User: How can a small helical binder cover a surface where greasy side chains lie among charged ones? The target is the cyclic di-GMP phosphodiesterase response regulator RpfG from Eubacteriales, possibly just one domain of it, and the binder has 63 residues.

Target sequence: MPGKLTKEEFETMKEHTLIDASMLDKLEHYKDEKMIKIAYQICRWHHERYDGKGYPDGLIGEQIPIAAQVVSVADVYDALVSKRVYKDAYSHEQVMKMILNGECGAFNPLLMEVLVEIQDKIKEEIRYEA

Starting binder: SNRRRFLIAARLHAKYLKKKGKLKYSIKDYIKAAKIFYKYYKKNGKPPSYEEFFEFVKKEFLQ

The predicted pose of the binder on its target:
Amino acid sequence: MPGKLTKEEFETMKEHTLIDASMLDKLEHYKDEKMIKIAYQICRWHHERYDGKGYPDGLIGEQIPIAAQVVSVADVYDALVSKRVYKDAYSHEQVMKMILNGECGAFNPLLMEVLVEIQDKIKEEIRYEA
Amino acid sequence: SNRRRFLIAARLHAKYLKKKGKLKYSIKDYIKAAKIFYKYYKKNGKPPSYEEFFEFVKKEFLQ
């Protein structure tokens, strides 16, 4: 079966488990295990898209951790409201329309509702960045 | 900018969890995660395996 451990791999994993347990103890002393999990999820999956056309794993829908989903939306928004070498920045209203029309890839529908609900707060933040 | 991007993400995440009735998430944890994300991507530029990410965190934060 693909992805299952052989006996040899399992015995090696037992040795690595002892090492991993020591590292987990240090992470617990660090007191930010939740933060590290979130950072990993964002790092690996923030290029995933809700329809499975993203990367690296092609995760579909709610298989994508929500932390990664929110960063993918924020990344697109920030990129489009920022001036590019070859393009002027889009207005807040233009970017909202582009995202909601699916022009930036497929995103979680509930997250799109949330984006609409908080958009005034988001728009206010771009006014204060030079 | 990385700062603006992660502030937007944190607001989206908090509101999303509130709609789901799951208000256990700290914006402070999210911003700490953003620091790790920024350092990782500045250095590596591509998605990590779990082992690559754990070794990076060990080198950068647990030495």

Reply: It has to bury the nonpolar patches while leaving charges paired or in water. The starting design lays three helices across the site, with the first running from the target's Asp78 past Val70 to Leu110. All structures here are computed, and each effect on binding is a model's judgment of the interface, not a measurement.

User: What does Arg5Lys do in the binder's first helix?

Reply: It is predicted to be beneficial, and becomes the baseline. Like arginine, lysine lies against the target's Ala74, Asp75 and Asp78 and forms a salt bridge with Asp75, so these contacts leave the gain unexplained.

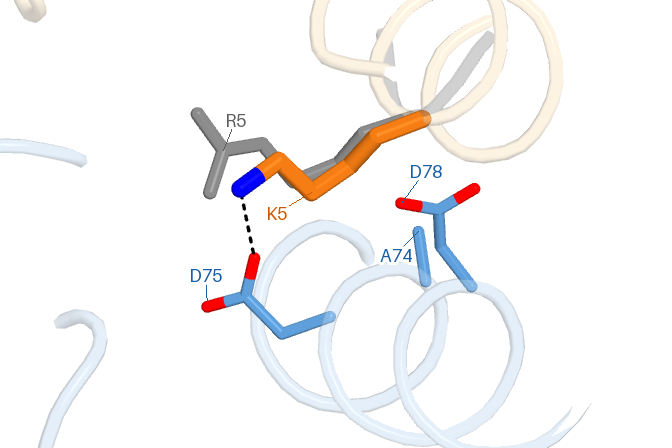
Arg5Lys beside target Ala74, Asp75 and Asp78, with the old side chain gray, the new one orange and target residues blue. Only one of the repeated predictions is pictured each time, with dashes for its possible hydrogen bonds; some don't hold up in repeat predictions, and the text doesn't count them.

User: And Ala9Val, His13Ser and Lys15Arg in the same helix?

Reply: Predicted affinity increases greatly, making this mutant the baseline. The binder shifts: Ala9 touched the target's Val70 and Val71, whereas Val9 sits against Ala74, Tyr77 and Ile122. Ser13 only grazes the target where histidine met Ile66, Ala67 and Val70, and position 15 gives up its salt bridge to target Glu117. A larger nonpolar group at 9 and a smaller residue at 13 may reseat the helix, but no substitution can be credited alone.

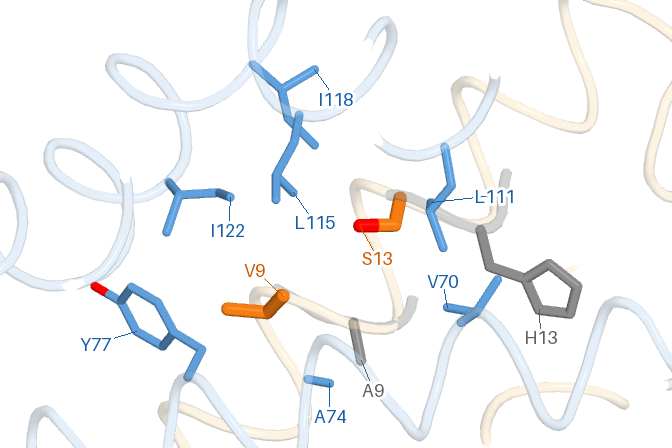
Ala9Val and His13Ser, with the old binder laid onto the new pose, near target Val70, Ala74, Tyr77 and Ile122.

User: What about Arg11Tyr, Tyr25Lys and Lys58Glu?

Reply: This is a poorer predicted binder, so the baseline stays. In a different pose, Tyr11 gains a hydrogen bond to target Glu125, and Glu58 trades target Met23 for a salt bridge with Lys34. However, the binder's Tyr25 had touched the target's Ile38 and hydrogen-bonded to the Ala67 backbone, and lysine does neither.

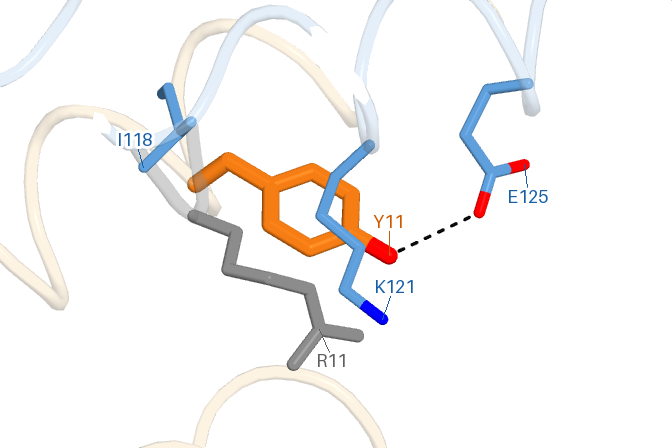
Arg11Tyr, with the old binder laid onto the new pose, near target Ile118, Lys121 and Glu125.

User: Suppose Arg11Tyr and Lys58Glu come with Lys39Glu instead?

Reply: Predicted affinity decreases sharply. Tyr11 reaches target Lys121, but Glu58 loses Met23, and position 39 has no lasting contact either way. The binder shifts, taking its Phe6 off the target's Val71 and Ala74. Keeping Tyr25 is evidently not enough.

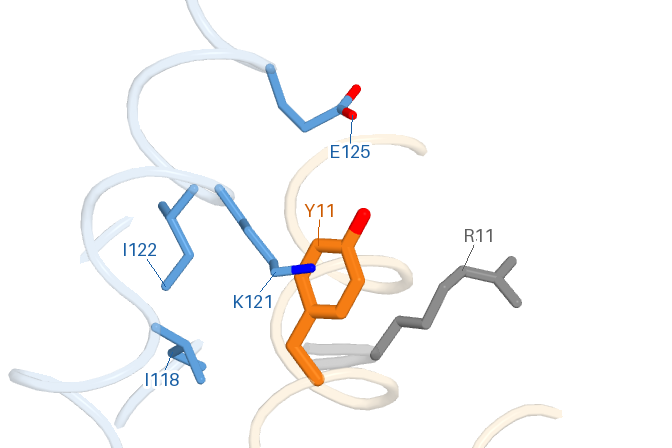
Arg11Tyr near target Ile118, Lys121, Ile122 and Glu125.

User: How does Asn2Thr fare, at the start of the first helix?

Reply: It is predicted to be neutral and is not kept. Both small polar side chains merely brush the target's Asp78 and Ser82.

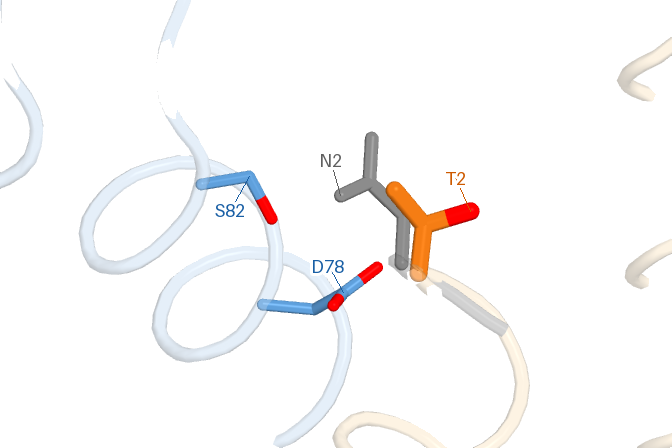
Asn2Thr beside target Asp78 and Ser82.

User: And Asp29Tyr in the second helix?

Reply: It is predicted to be strongly deleterious. Either residue hardly reaches target Met35, yet the pose moves, and the binder's Lys5 and Phe6 lose nonpolar contacts. The bulky ring may disturb how the binder sits, though its own contacts do not show how.

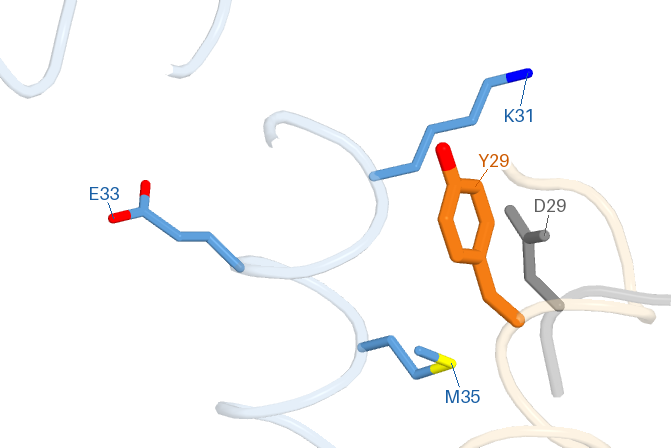
Asp29Tyr near target Lys31, Glu33 and Met35.

User: What comes of Ser13Thr?

Reply: Predicted affinity is about unchanged, and serine stays. Threonine's extra methyl group turns a glancing touch on target Val70 into a contact, so there seems to be room for it but little reward.

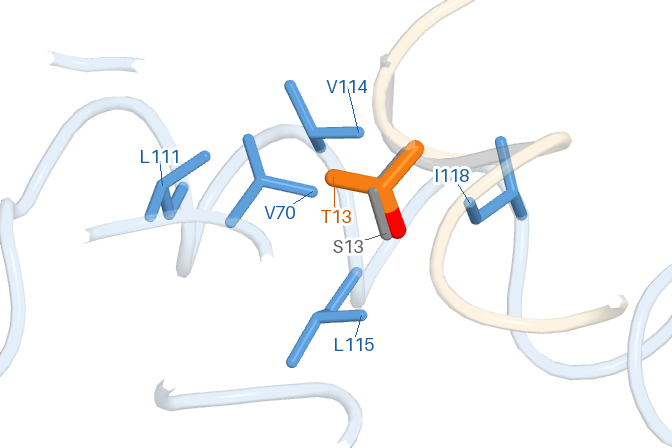
Ser13Thr among target Val70, Leu111, Val114, Leu115 and Ile118.

User: What about Arg11Tyr, Pro48Val and Lys58Glu?

Reply: This mutant is a much poorer predicted binder, and it docks differently. Pro48, in the loop before the third helix, lay against the target's Tyr40, Cys43 and Arg44, with a backbone hydrogen bond to Arg44. Valine loses all of this, and Glu58 loses Met23, while Tyr11 meets Ile118 and Lys121. Arg11Tyr and Lys58Glu also lower predicted affinity in the mutants that keep the proline, so its share is uncertain.

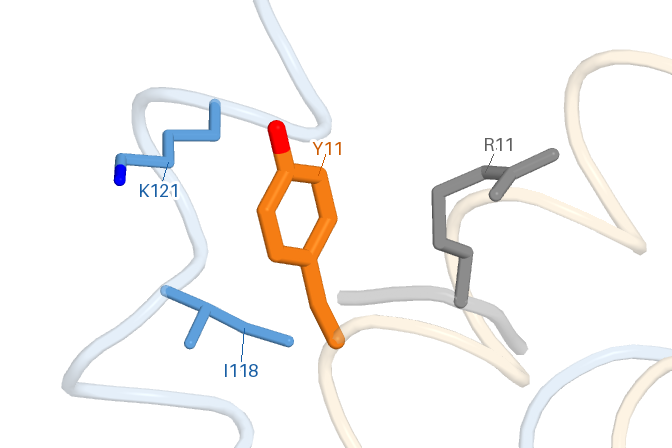
Arg11Tyr beside target Ile118 and Lys121.

User: What does Phe6Asn do in the first helix?

Reply: Predicted affinity decreases. The phenyl ring spanned the target's Val71, Ala74, Asp75 and Asp78, whereas asparagine reaches only Ala74 and Asp78. A short polar amide probably covers the nonpolar part of this patch less well.

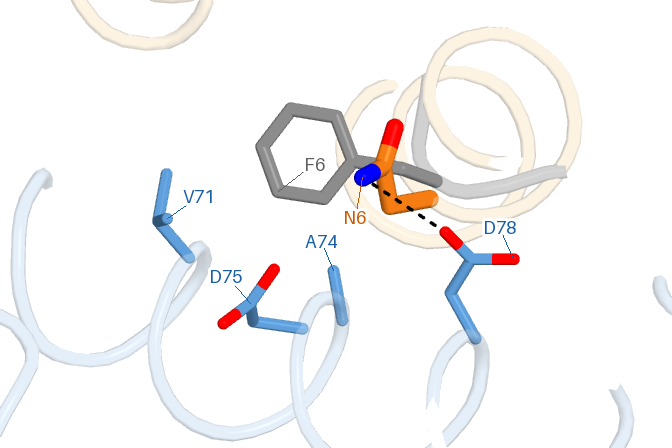
Phe6Asn beside target Val71, Ala74, Asp75 and Asp78.

User: And Asp29Asn?

Reply: It is predicted to be neutral, leaving the baseline in place. Asparagine skims target Met35 as aspartate does. The negative charge thus looks dispensable, which suggests that tyrosine's problem here is size or shape.

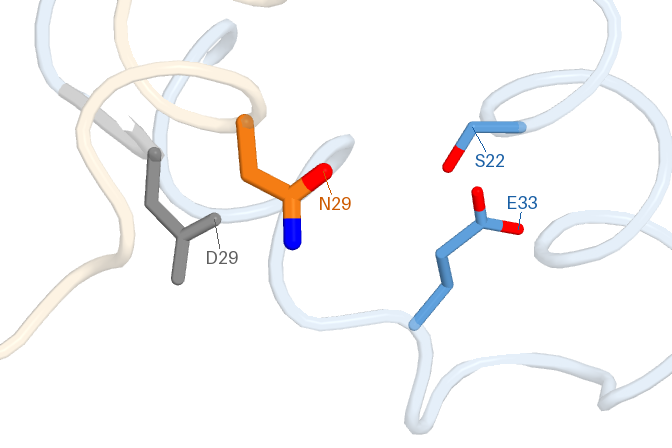
Asp29Asn near target Ser22 and Glu33.

User: How do Leu17Met, Tyr30Glu and Phe37Leu fare?

Reply: Together they are predicted to be highly deleterious. The pose shifts and all three positions lose ground. Leu17 nestled among the target's Ile66, Leu110, Leu111 and Val114, but methionine only grazes Ile66. Glu30 still touches target Ala67 but loses Val70 and tyrosine's hydrogen bond to the Ala67 backbone. Leu37 gives up the ring's contacts with target Ile42, Cys43, His46 and Val71. Lost nonpolar burial is a likely cause, though it cannot be apportioned.

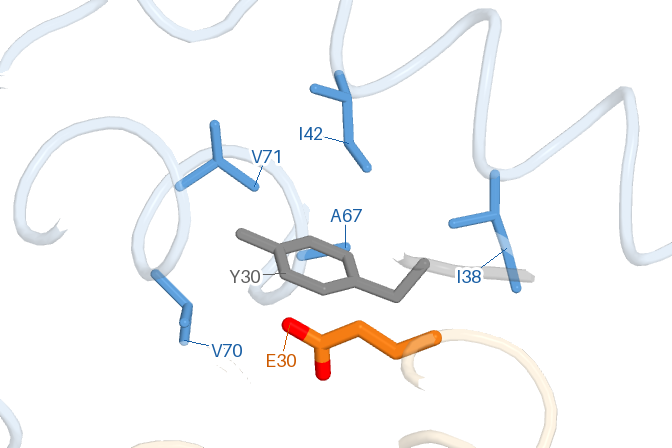
Tyr30Glu near target Ile38, Ile42, Ala67, Val70 and Val71.

User: What about Ile8Gly in the first helix?

Reply: Predicted affinity holds roughly level, and the substitution is not kept. Isoleucine rested on the target's Glu125 and Ile126, while glycine scarcely meets Glu125. That contact apparently contributes little.

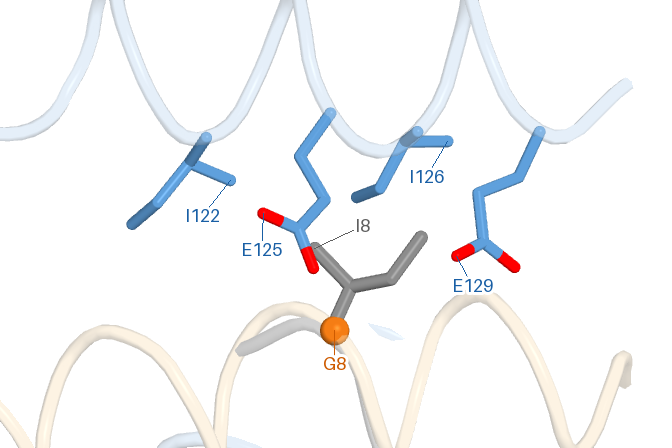
Ile8Gly near target Ile122, Glu125, Ile126 and Glu129.

User: And Asn2Phe, Arg4Lys and Pro48Leu?

Reply: The result is a poorer predicted binder. Phe2 gains contact with target Asp78, but Lys4 loses arginine's salt bridge to Glu129 and hydrogen bond to the Ile126 backbone. Leu48 leaves the target, and the binder's neighboring Pro47 comes off Arg44, Tyr55 and Pro56. Proline's rigidity may hold this loop in place, but the loss at position 4 could matter too.

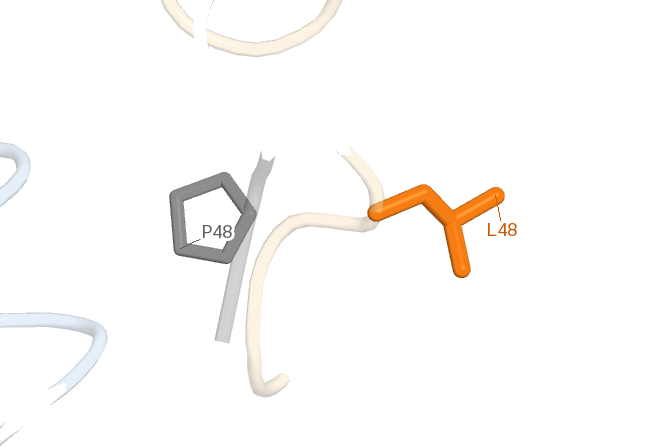
Pro48Leu, with the old binder laid onto the new pose and no target residue close enough to draw.

User: What happens with Leu12Lys, Tyr25Phe and Ala33Ile?

Reply: Predicted affinity decreases steeply, and the pose shifts. Leu12 lay against the target's Lys121, Ile122 and Glu125; lysine touches Ile118 instead and puts a like charge near Lys121. Phe25 keeps its packing but lacks the hydroxyl for the bond to target Ala67. Ile33 adds the target's Met35 and Ile42 to alanine's Ile38 and Ala39, though that bulk might also push the helix outward.

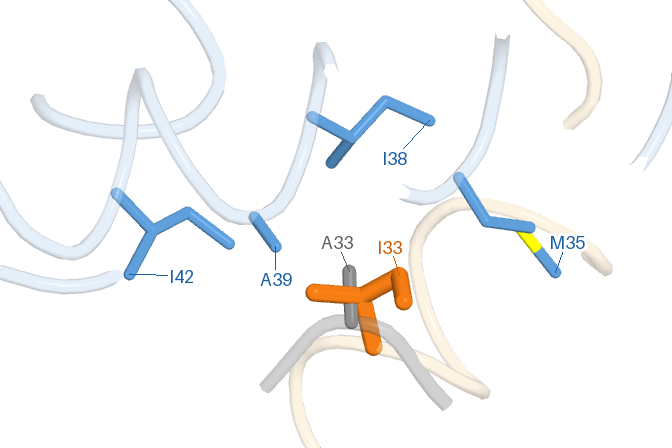
Ala33Ile among target Met35, Ile38, Ala39 and Ile42.

User: And Ile36Ala in the binder's second helix?

Reply: It is predicted to be deleterious. Isoleucine covered the target's Met35 and Ala39, and alanine appears too short to reach them. The binder's Tyr25 and Tyr30 also lose some packing.

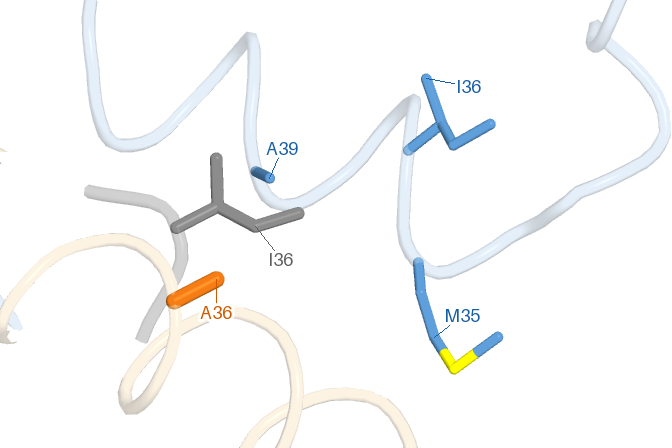
Binder Ile36Ala near target Met35, Ile36 and Ala39.

User: What does Tyr41Phe do, further along that helix?

Reply: It is predicted to be neutral, so tyrosine stays. The ring still meets target His46 and adds Cys43, suggesting that the hydroxyl is unnecessary.

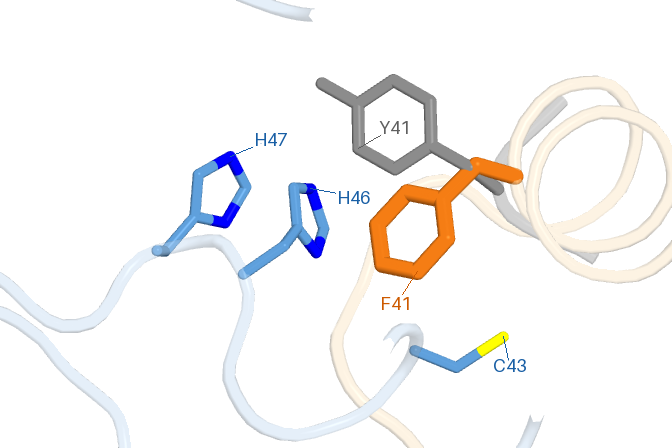
Tyr41Phe near target Cys43, His46 and His47.

User: How about Leu12Phe, Tyr25Gln and Lys32Ala?

Reply: This is a far poorer predicted binder. Phe12 keeps the target's Ile122 and Glu125 but loses Lys121. Gln25 keeps target Ile38 but loses Ala67 and the hydrogen bond, while Ala32 still touches Met35. Every mutant replacing Tyr25 so far loses that bond and predicted affinity, although each carries other substitutions.

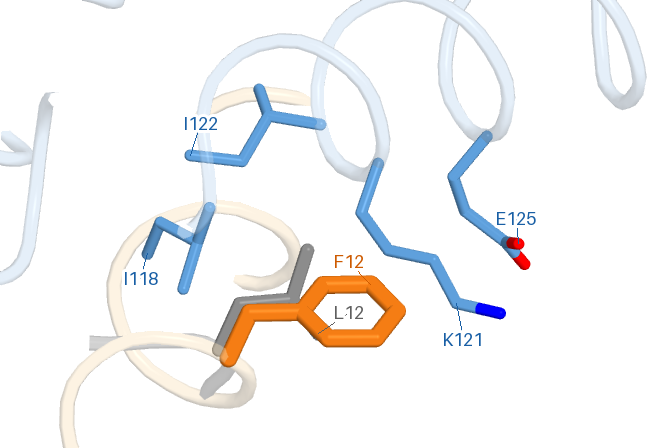
Leu12Phe near target Ile118, Lys121, Ile122 and Glu125.

User: And Leu12Ala, Ala34Phe and Val57Asp?

Reply: Predicted affinity decreases. In a shifted pose, Phe34 gains the target's Ile42, Ala67, Val70 and Val71, but Ala12 touches only Ile118 and Asp57 abandons target Ile36. The binder's Val9 also leaves Ile122, so the new aromatic packing seems not to repay the losses.

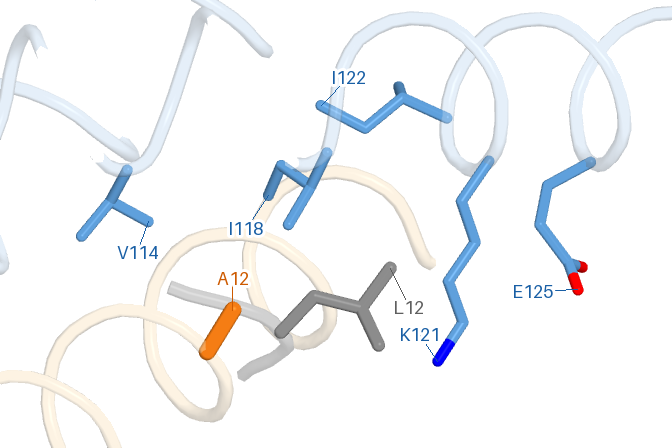
Leu12Ala near target Val114, Ile118, Lys121, Ile122 and Glu125.

User: Which design comes out best overall?

Reply: The baseline carrying Arg5Lys, Ala9Val, His13Ser and Lys15Arg. It is a far better predicted binder than the start, with a confidently modelled interface.

Final binder: SNRRKFLIVARLSARYLKKKGKLKYSIKDYIKAAKIFYKYYKKNGKPPSYEEFFEFVKKEFLQ

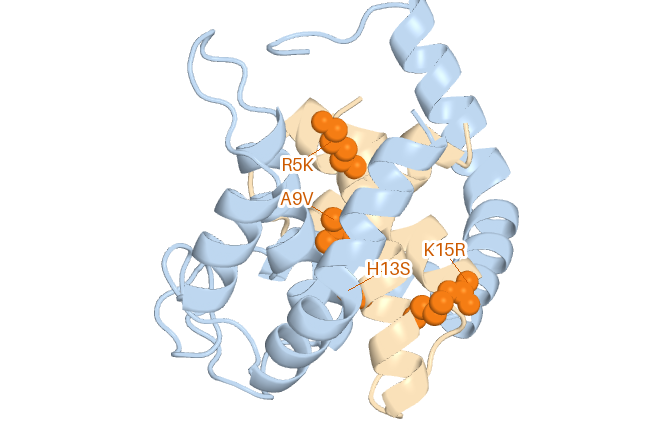
The whole final complex, with the target pale blue, the binder pale orange and side chains that differ from the start as orange spheres.

User: What does this target want from a binder?

Reply: The predictions favor well-fitted nonpolar side chains with a few polar anchors. Single substitutions support lysine over arginine at binder position 5, a ring at 6 over the target's Val71 and Ala74, and a large aliphatic residue at 36 over Met35 and Ala39.

Grouped substitutions suggest, less firmly, Val9 and Leu12 against target Ile122, a small residue at 13, Leu17 in the patch around target Leu111, and Phe37 against target Ile42 and Cys43. They also favor the binder's Tyr25 and Tyr30 bonding to the target's Ala67 backbone, Pro48 at target Arg44, and Arg4 paired with target Glu129.

Binder positions 2, 8 and 41 tolerate the single substitutions tried. The predictions argue against a bulky ring at 29, shrinking 6 or 36, and combining Tyr11 with Glu58, and they give no reason to trade existing nonpolar packing for charge.